# Antibody replacements against a bacterial NIPSNAP domain-containing protein

The target is a bacterial NIPSNAP domain-containing protein, and the binder is an antibody Fv. The site is a mostly helical surface that mixes acidic, amide and hydrophobic side chains. All structures and binding effects described here are computed rather than measured.

Target sequence: MITYIELWKAKSTWNDLSKEERENYTNGLGPAIQKLLDNGVQIISWGANDTATVKKVGYDYFAVWSFPSEDAAREFEKMVESVGWHNYFDQVNASGMTTSPQEVIGQMIQAEALAV

Starting Fv: VH: EVQLVESGAEVKKPGASVKVSCKASGYTFTLYIMHWVRQAPGQRLEWMGWIIVFAGKTKYSQKFQDRVTITRDTSASTAYMELSSLRSEDTAIYYCARDVYIVLTPSEKGLNLQIAYWGQGTLVTVSS VL: QSALTQPASVSGSPGQSITISCTGTSSDIGGHNDVSWFQQHPGKAPKLMLYDVSERPSGVSSRFSGSKSGNTASLTISGLQAEDEADYYCSSGTDGATVVFGGGTKLTVL

The predicted pose of the binder on its target:
Amino acid sequence: MITYIELWKAKSTWNDLSKEERENYTNGLGPAIQKLLDNGVQIISWGANDTATVKKVGYDYFAVWSFPSEDAAREFEKMVESVGWHNYFDQVNASGMTTSPQEVIGQMIQAEALAV
Amino acid sequence: EVQLVESGAEVKKPGASVKVSCKASGYTFTLYIMHWVRQAPGQRLEWMGWIIVFAGKTKYSQKFQDRVTITRDTSASTAYMELSSLRSEDTAIYYCARDVYIVLTPSEKGLNLQIAYWGQGTLVTVSS
Amino acid sequence: QSALTQPASVSGSPGQSITISCTGTSSDIGGHNDVSWFQQHPGKAPKLMLYDVSERPSGVSSRFSGSKSGNTASLTISGLQAEDEADYYCSSGTDGATVVFGGGTKLTVL
Repeated sequence: MITYIELWKAKSTWNDLSKEERENYTNGLGPAIQKLLDNGVQIISWGANDTATVKKVGYDYFAVWSFPSEDAAREFEKMVESVGWHNYFDQVNASGMTTSPQEVIGQMIQAEALAV
Repeated sequence: EVQLVESGAEVKKPGASVKVSCKASGYTFTLYIMHWVRQAPGQRLEWMGWIIVFAGKTKYSQKFQDRVTITRDTSASTAYMELSSLRSEDTAIYYCARDVYIVLTPSEKGLNLQIAYWGQGTLVTVSS
Repeated sequence: QSALTQPASVSGSPGQSITISCTGTSSDIGGHNDVSWFQQHPGKAPKLMLYDVSERPSGVSSRFSGSKSGNTASLTISGLQAEDEADYYCSSGTDGATVVFGGGTKLTVL
């Protein structure tokens, strides 16, 4: 299980399209997204970043996905490139194996314990 | 597993209306288009219309546009098709069916329309 | 609304390959790739066999293949088996964002 976070904002290349052109591009993504879902990828949540959020990122939208494997995540990244997403959107990603708060905190403590 | 369960068979008199329900499970109902298709005994499949579920936007076949209404209840994961002013020629099995692909906008531009998962069908009989 | 044209019937022997045609216009088959094929056994709902002209859903045998040229789509069934005996329908999206079906083809396995 891989948790994968996308954060993106539109470039001028997106903003300069007509509404119809943006709709056509977006509807064209359906088949690609459906293929992911058929292979066990899950949409966890999508949303717009709240402007009131403290320490907010410089991006406008987020998506959270669950992937069954690292290979699925790498195939997702290839698909995102192949559909031309990065021509229209600036994006950063964060991803990793889904664990627990205890495992994450334990790793954090171990690094501080080594420093002390 | 995707499942579409339709309401039970109906017997109607000419001039009446019928409303068929289609309960969806095994997928996120609001991500897809739902189609309605009918088949009279021994006849070909006829497409009646679709609904983009999240938006409630519909498109109807020219043949049915004056008599068909497709709706949904997103909280119940249920689609509906209502056919009014029934005639004996409307005797048929009525299917709901989910599209293959998710839909991300209410726009019909560039839609890919392919019917995948079918309900079991609802027999509507119109007789005097 | 116009129907796509299919032959009324096709027959073949076990092990043979057969092809079912589906002919439309530039406003449907010719201009669109949302072309699907359905198998329907008596008393059953249709089952999707191919979509996007040639894509097979999970669980559909590789004996089923599809193609299109101009305004005509084709379904080919290789290695014909008794259980393939059914009615077959094609469908296409249209310029008007509607769906049109073919009239259906009865496949008989002799």

Numbering is sequential along each chain, not by an antibody scheme. The starting Fv reaches the target mainly through CDR-H3, which runs along target residues Glu20 to Gln34, with help from heavy Tyr32 in CDR-H1. Each step is built on and compared with the incumbent, the best design so far.

## Heavy Y32R/S107T

When heavy Y32R/S107T is introduced, predicted binding is greatly weakened. In the incumbent, heavy Tyr32 rests against target Gln34 and hydrogen-bonds to it, while heavy Ser107 in CDR-H3 bonds to target Glu23 and, through backbone, Asn27. The variant has no reliable pose, so the harm could come from losing the ring, crowding the serine site with a methyl group, or both.

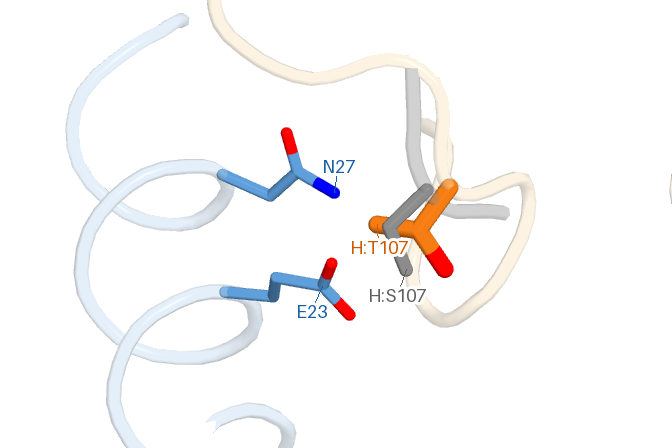
Heavy S107T beside target Glu23 and Asn27, with the old side chain gray, the new one orange and target residues blue. In every panel, a dashed line is a polar contact in that particular model; some don't hold up in repeat predictions, and the text doesn't count them.

## Heavy L31A/Y101P

Modelled engagement of the target by heavy L31A/Y101P wanes sharply. Heavy Leu31 in CDR-H1 only grazes target Ile43, whereas heavy Tyr101 in CDR-H3 lies against target Pro31 and Gln34. Proline removes that aromatic surface and restricts the loop backbone, making it the likelier culprit, but the variant cannot be placed with confidence and neither replacement is tested alone.

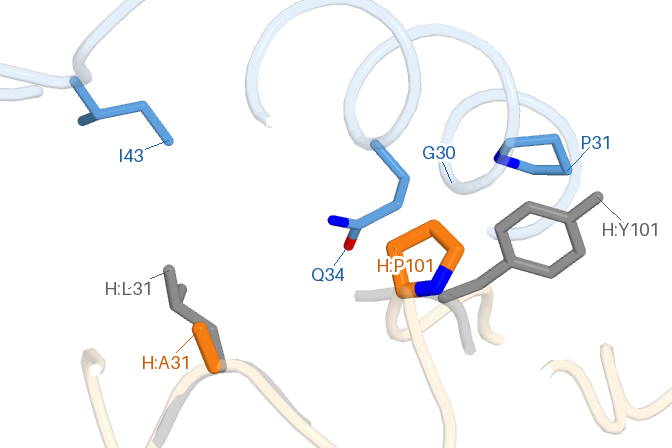
Heavy L31A/Y101P laid onto the incumbent's pose, near target Pro31, Gln34 and Ile43.

## Heavy V103K/S107T

Heavy V103K/S107T is predicted to be strongly affinity-lowering. Heavy Val103 in CDR-H3 makes only glancing contact with target Asn27, and no dependable pose shows where lysine would go. Both variants containing S107T fare badly, which casts suspicion on threonine without isolating it.

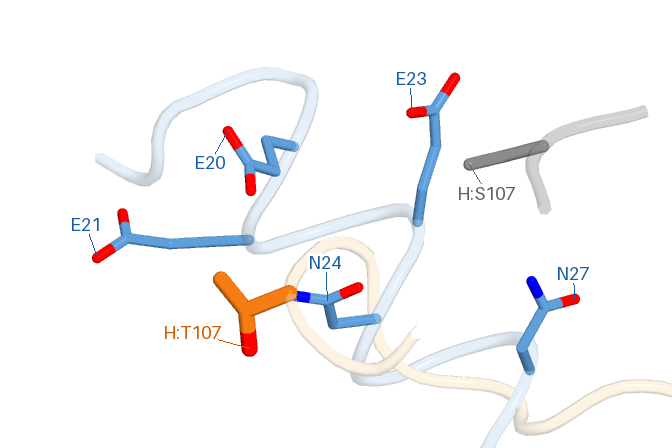
Heavy S107T laid onto the incumbent's pose, near target Glu23, Asn24 and Asn27.

## Heavy V100L/G110N

With heavy V100L/G110N, predicted binding improves, and the pair joins the incumbent. Both positions are in CDR-H3. Heavy Leu100 merely brushes target Gln34, as valine does. Heavy Gly110 hardly reaches target Asn24 and Asn27, but asparagine packs against Asn24 and hydrogen-bonds to its backbone. Heavy Lys109 also gains contact with target Asn24. The new amide is the more visible explanation, although leucine may contribute.

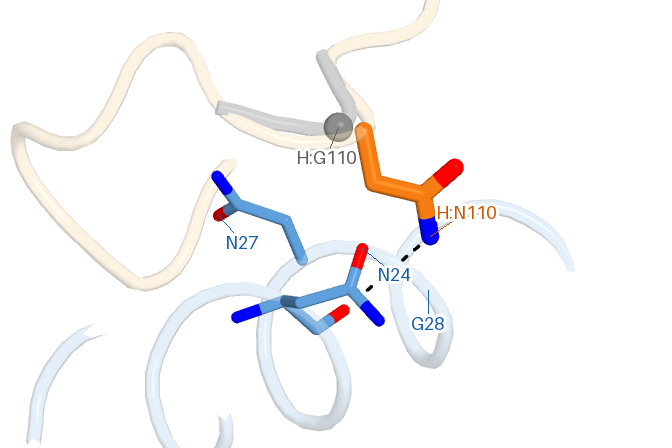
Heavy G110N beside target Asn24, Asn27 and Gly28.

## Heavy I102Y/T105S

Computed engagement by heavy I102Y/T105S wanes, so the incumbent stays. Heavy Ile102 in CDR-H3 sits on target Gly30 and Ile33. Tyrosine keeps Ile33 and the backbone bond to Gln34, but trades Gly30 for Leu37 and Ile43. Heavy Ser105 retains threonine's bond to target Asn27 while losing its packing on Thr26.

Nearby, heavy Leu104 shifts from target Thr26 to Leu29 and Ile33, and heavy Lys109 leaves target Asn24. The larger ring may reach more hydrophobic surface at the cost of unsettling the loop.

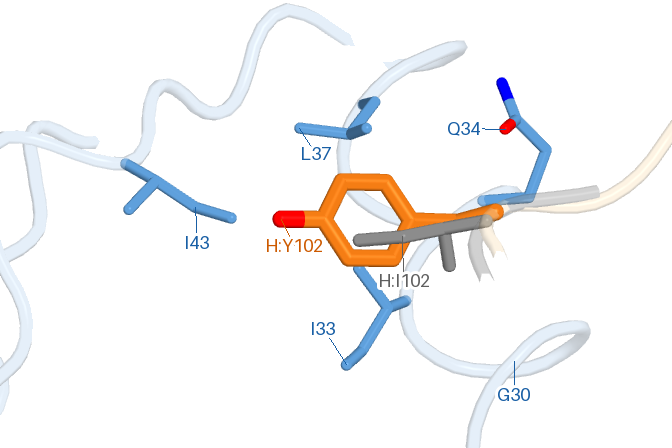
Heavy I102Y among target Gly30, Ile33, Gln34, Leu37 and Ile43.

## Heavy L104R

Heavy L104R is computed to be severely affinity-lowering. Heavy Leu104 in CDR-H3 lies against target Thr26, near Leu29 and Ile33, and the arginine variant yields no trustworthy pose. A long, charged side chain probably suits this largely nonpolar patch poorly.

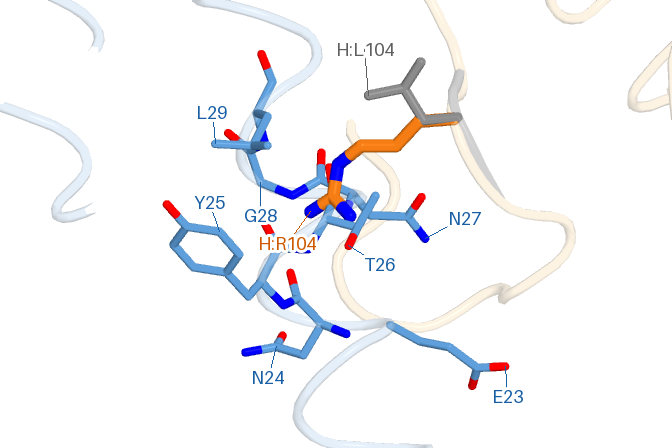
Heavy L104R laid onto the incumbent's pose, near target Thr26, Asn27 and Leu29.

## Heavy Y32T/L100F

Introducing heavy Y32T/L100F weakens predicted binding greatly, and the complex cannot be modelled with confidence. Threonine is probably too short to reproduce the packing and hydrogen bond of heavy Tyr32 on target Gln34. Phenylalanine adds bulk at heavy position 100, which skims the same glutamine. Their effects cannot be separated.

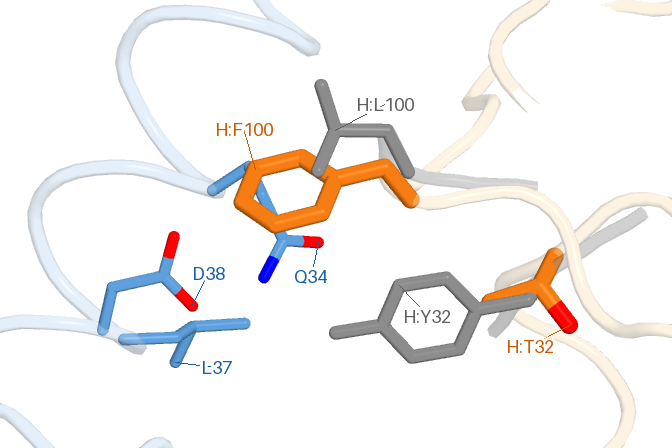
Heavy Y32T/L100F near target Gln34, Leu37 and Asp38.

## Heavy K109N

Modelled engagement by heavy K109N intensifies, and the replacement is carried forward. Heavy Lys109 in CDR-H3 forms a salt bridge with target Glu20 and packs against Glu20 and Asn24. Asparagine gives these up, hydrogen-bonds to target Glu23 and keeps the backbone bond to Asn27. An exposed salt bridge is often worth little, and a short amide may cost less to hold in place than a flexible lysine.

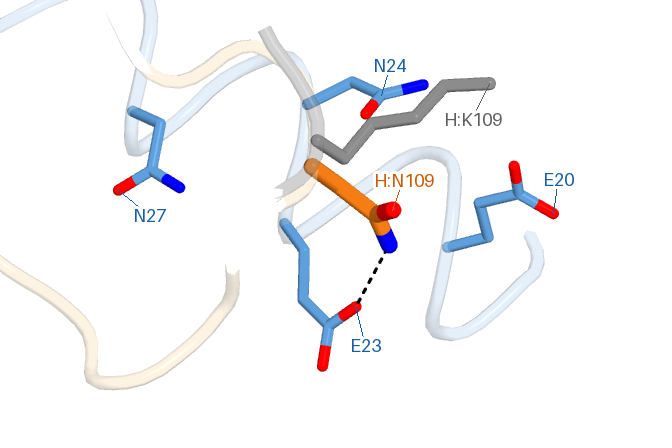
Heavy K109N beside target Glu20, Glu23, Asn24 and Asn27.

## Light G31K

Light G31K is predicted to be affinity-preserving and is not kept. Neither glycine nor lysine at this CDR-L1 position makes lasting contact with the target, so the added charge appears to have no partner.

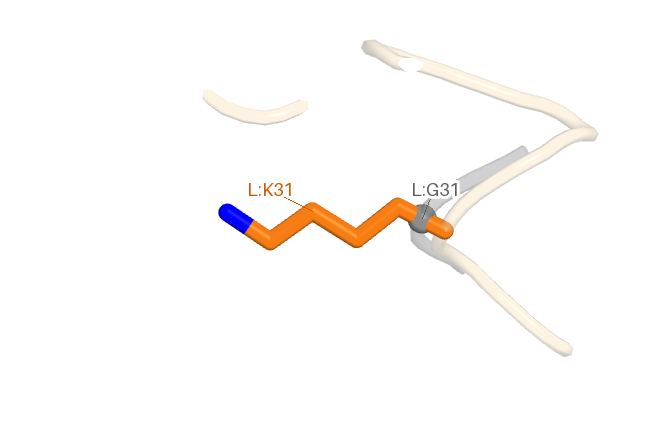
Light G31K, with no target residue close enough to draw.

## Heavy L31Y

When heavy L31Y is introduced, predicted binding improves, and the variant becomes the incumbent. Heavy Leu31 by now has no steady contact with the target, while tyrosine packs against target Ile43 on a strand beside the helical site. The longer, broader aromatic side chain seems to span a gap that leucine leaves open.

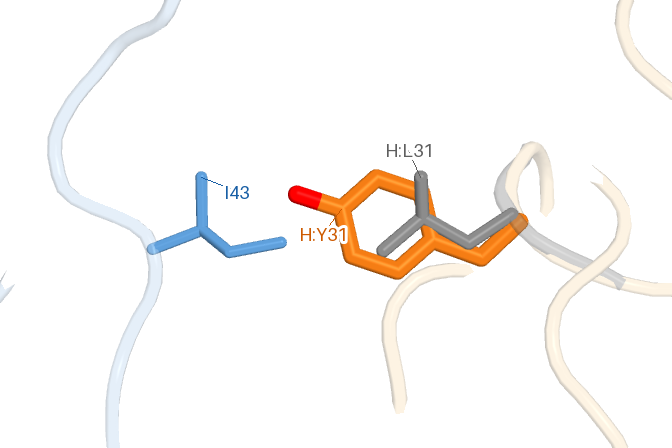
Heavy L31Y beside target Ile43.

## Heavy L104I/N109R

Computed engagement by heavy L104I/N109R falls steeply. In the incumbent, heavy Leu104 covers target Thr26, Leu29 and Ile33, whereas isoleucine keeps only the last two. Heavy Arg109 replaces asparagine's hydrogen bond to target Glu23 with a salt bridge, packs against Glu20, Glu23 and Asn24, and retains the backbone bond to Asn27. Heavy Thr105 loses its packing on target Asn27.

The added contacts do not account for the result. Altered branching at 104 or the return of a long cation at 109 could disturb the loop.

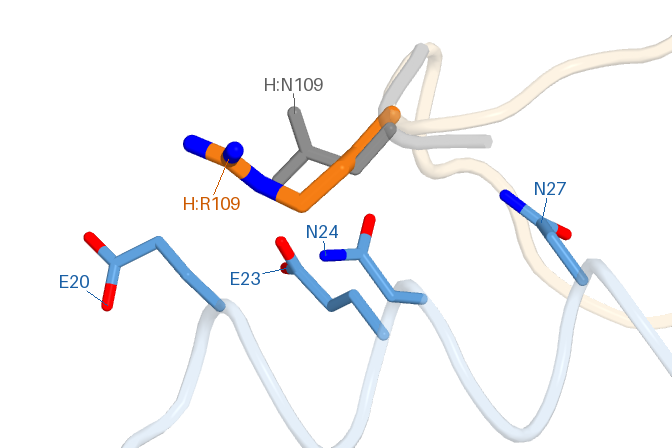
Heavy N109R beside target Glu20, Glu23, Asn24 and Asn27.

## Heavy T105N/L111I

Heavy T105N/L111I is expected to be affinity-preserving, and the incumbent stands. Heavy Thr105 packs against target Thr26 and Asn27 and hydrogen-bonds to the latter. Asparagine exchanges that packing for extra bonds to target Thr26 and the Glu23 backbone, while heavy Leu104 loses target Thr26. At heavy position 111, also in CDR-H3, isoleucine grazes target Asn27 just as leucine does. Polar gains may simply offset packing losses.

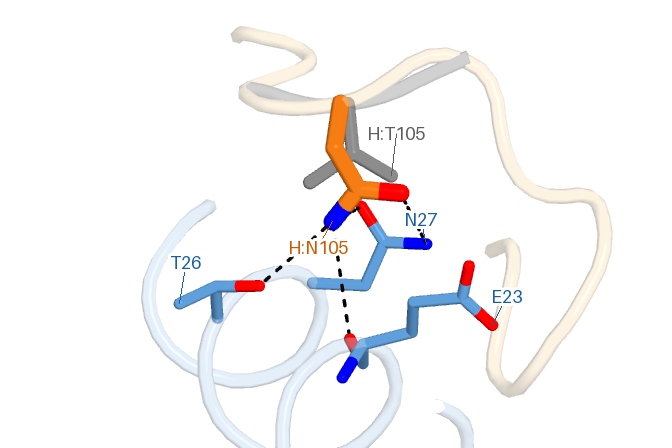
Heavy T105N beside target Glu23, Thr26 and Asn27.

## Heavy Y31M/Y32F

With heavy Y31M/Y32F, predicted binding is much weaker. Heavy Met31 fails to hold the tyrosine's contact with target Ile43. Heavy Phe32 still lies against target Gln34 but lacks the hydroxyl needed to bond to it, and heavy Ile102 loses its own packing on that glutamine. Both CDR-H1 contacts suffer together, so their shares are unknown.

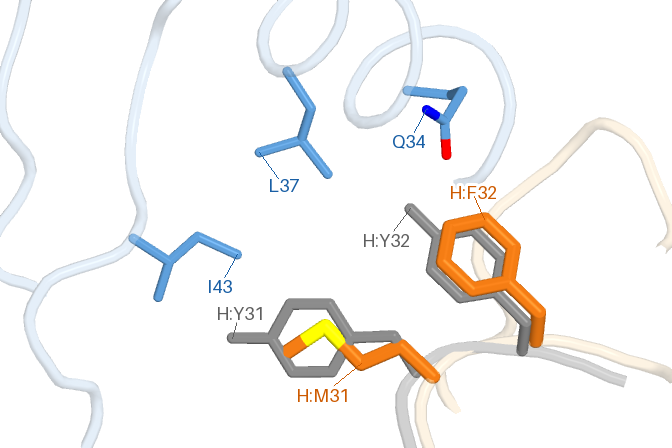
Heavy Y31M/Y32F near target Gln34, Leu37 and Ile43.

## Heavy Y31W

Modelled engagement by heavy Y31W persists essentially unchanged, and tyrosine stays. Tryptophan packs against target Ile43 just as tyrosine does. This suggests that the position needs an aromatic surface with enough reach, rather than the hydroxyl or further bulk.

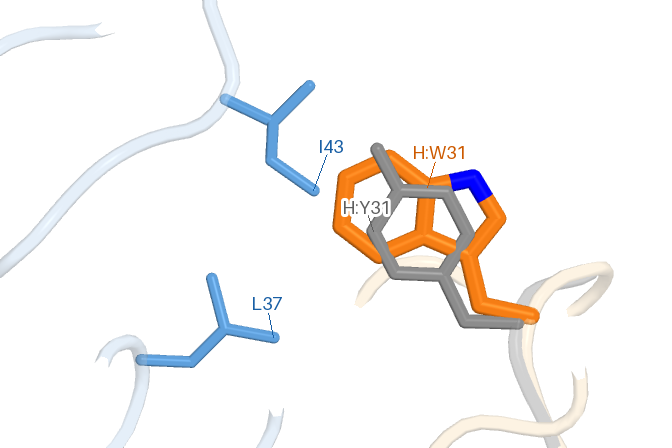
Heavy Y31W beside target Leu37 and Ile43.

## Heavy Y32K/N110G

Heavy Y32K/N110G is predicted to be affinity-lowering. Heavy Lys32 hydrogen-bonds to target Gln34 but lacks the ring's packing, and heavy Ile102 also stops packing there. Heavy Gly110 makes a backbone bond to target Asn24 but loses asparagine's side-chain contacts. Heavy Leu111 settles against target Asn27, evidently without compensating. Lost packing at either replaced position could explain the decline.

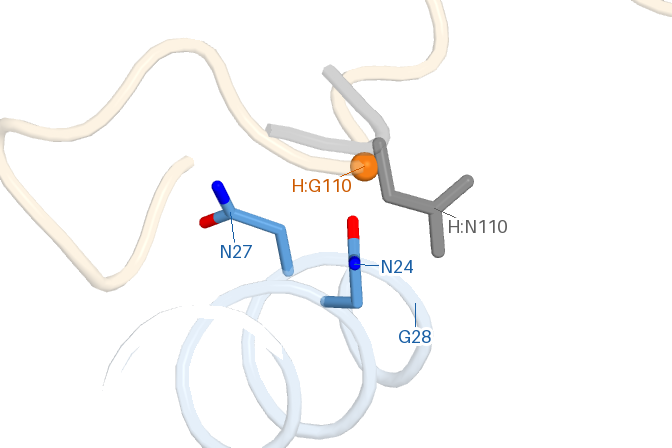
Heavy N110G beside target Asn24, Asn27 and Gly28.

## Heavy T105S

When heavy T105S is introduced, predicted binding is left essentially unchanged, so threonine remains. Serine keeps the hydrogen bond to target Asn27 but loses the packing on Thr26 and Asn27, and heavy Leu104 slips off target Thr26. The methyl group therefore seems dispensable. This points to I102Y as the liability in the earlier I102Y/T105S pair, although the incumbent has changed since.

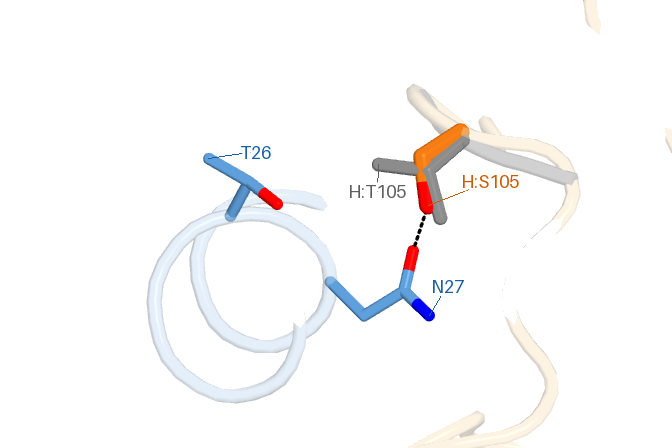
Heavy T105S beside target Thr26 and Asn27.

## The resulting design

The best design carries heavy L31Y/V100L/K109N/G110N and the original light chain. Its interface is modelled with confidence, and it is predicted to bind far better than the starting Fv.

Final Fv: VH: EVQLVESGAEVKKPGASVKVSCKASGYTFTYYIMHWVRQAPGQRLEWMGWIIVFAGKTKYSQKFQDRVTITRDTSASTAYMELSSLRSEDTAIYYCARDLYIVLTPSENNLNLQIAYWGQGTLVTVSS VL: QSALTQPASVSGSPGQSITISCTGTSSDIGGHNDVSWFQQHPGKAPKLMLYDVSERPSGVSSRFSGSKSGNTASLTISGLQAEDEADYYCSSGTDGATVVFGGGTKLTVL

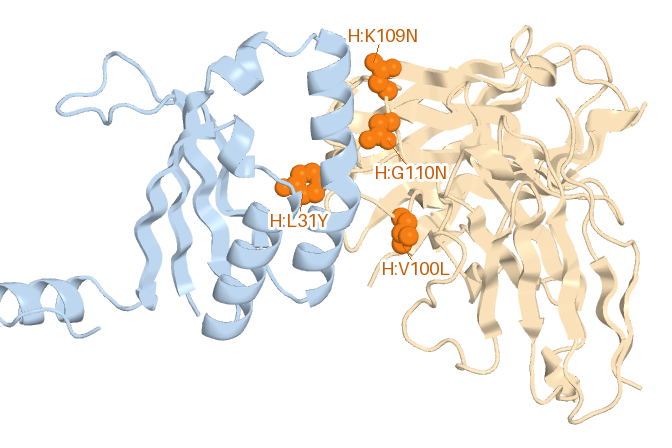
The whole final complex, with the target pale blue, the binder pale orange and side chains that differ from the start shown as orange spheres.

## What the target wants

The predictions favor a CDR-H3 that follows the target's helical surface, supported by two aromatic residues in CDR-H1. Heavy position 31 does well with tyrosine or tryptophan against target Ile43. Heavy Tyr32 offers target Gln34 both a ring and a hydrogen bond, and every variant replacing it fares worse, though each carries a second replacement.

Along the middle of the site, the models favor keeping heavy Tyr101 on target Pro31 and Gln34, heavy Ile102 on target Gly30, Ile33 and Gln34, and heavy Leu104 on target Thr26, Leu29 and Ile33. Around target Glu23, Asn24 and Asn27, they favor short, neutral, polar side chains: heavy Ser107, Asn109 and Asn110. Heavy position 105 accepts threonine, serine or, in the pair tested, asparagine, each bonding to target Asn27.

The clearest replacement to avoid is arginine at heavy 104. Proline at heavy 101, tyrosine at 102 and threonine at 107 are suspect on evidence from pairs. Long cations at heavy 109 are also disfavored despite the nearby glutamates, so an available salt bridge is not by itself a reason to expect tighter binding.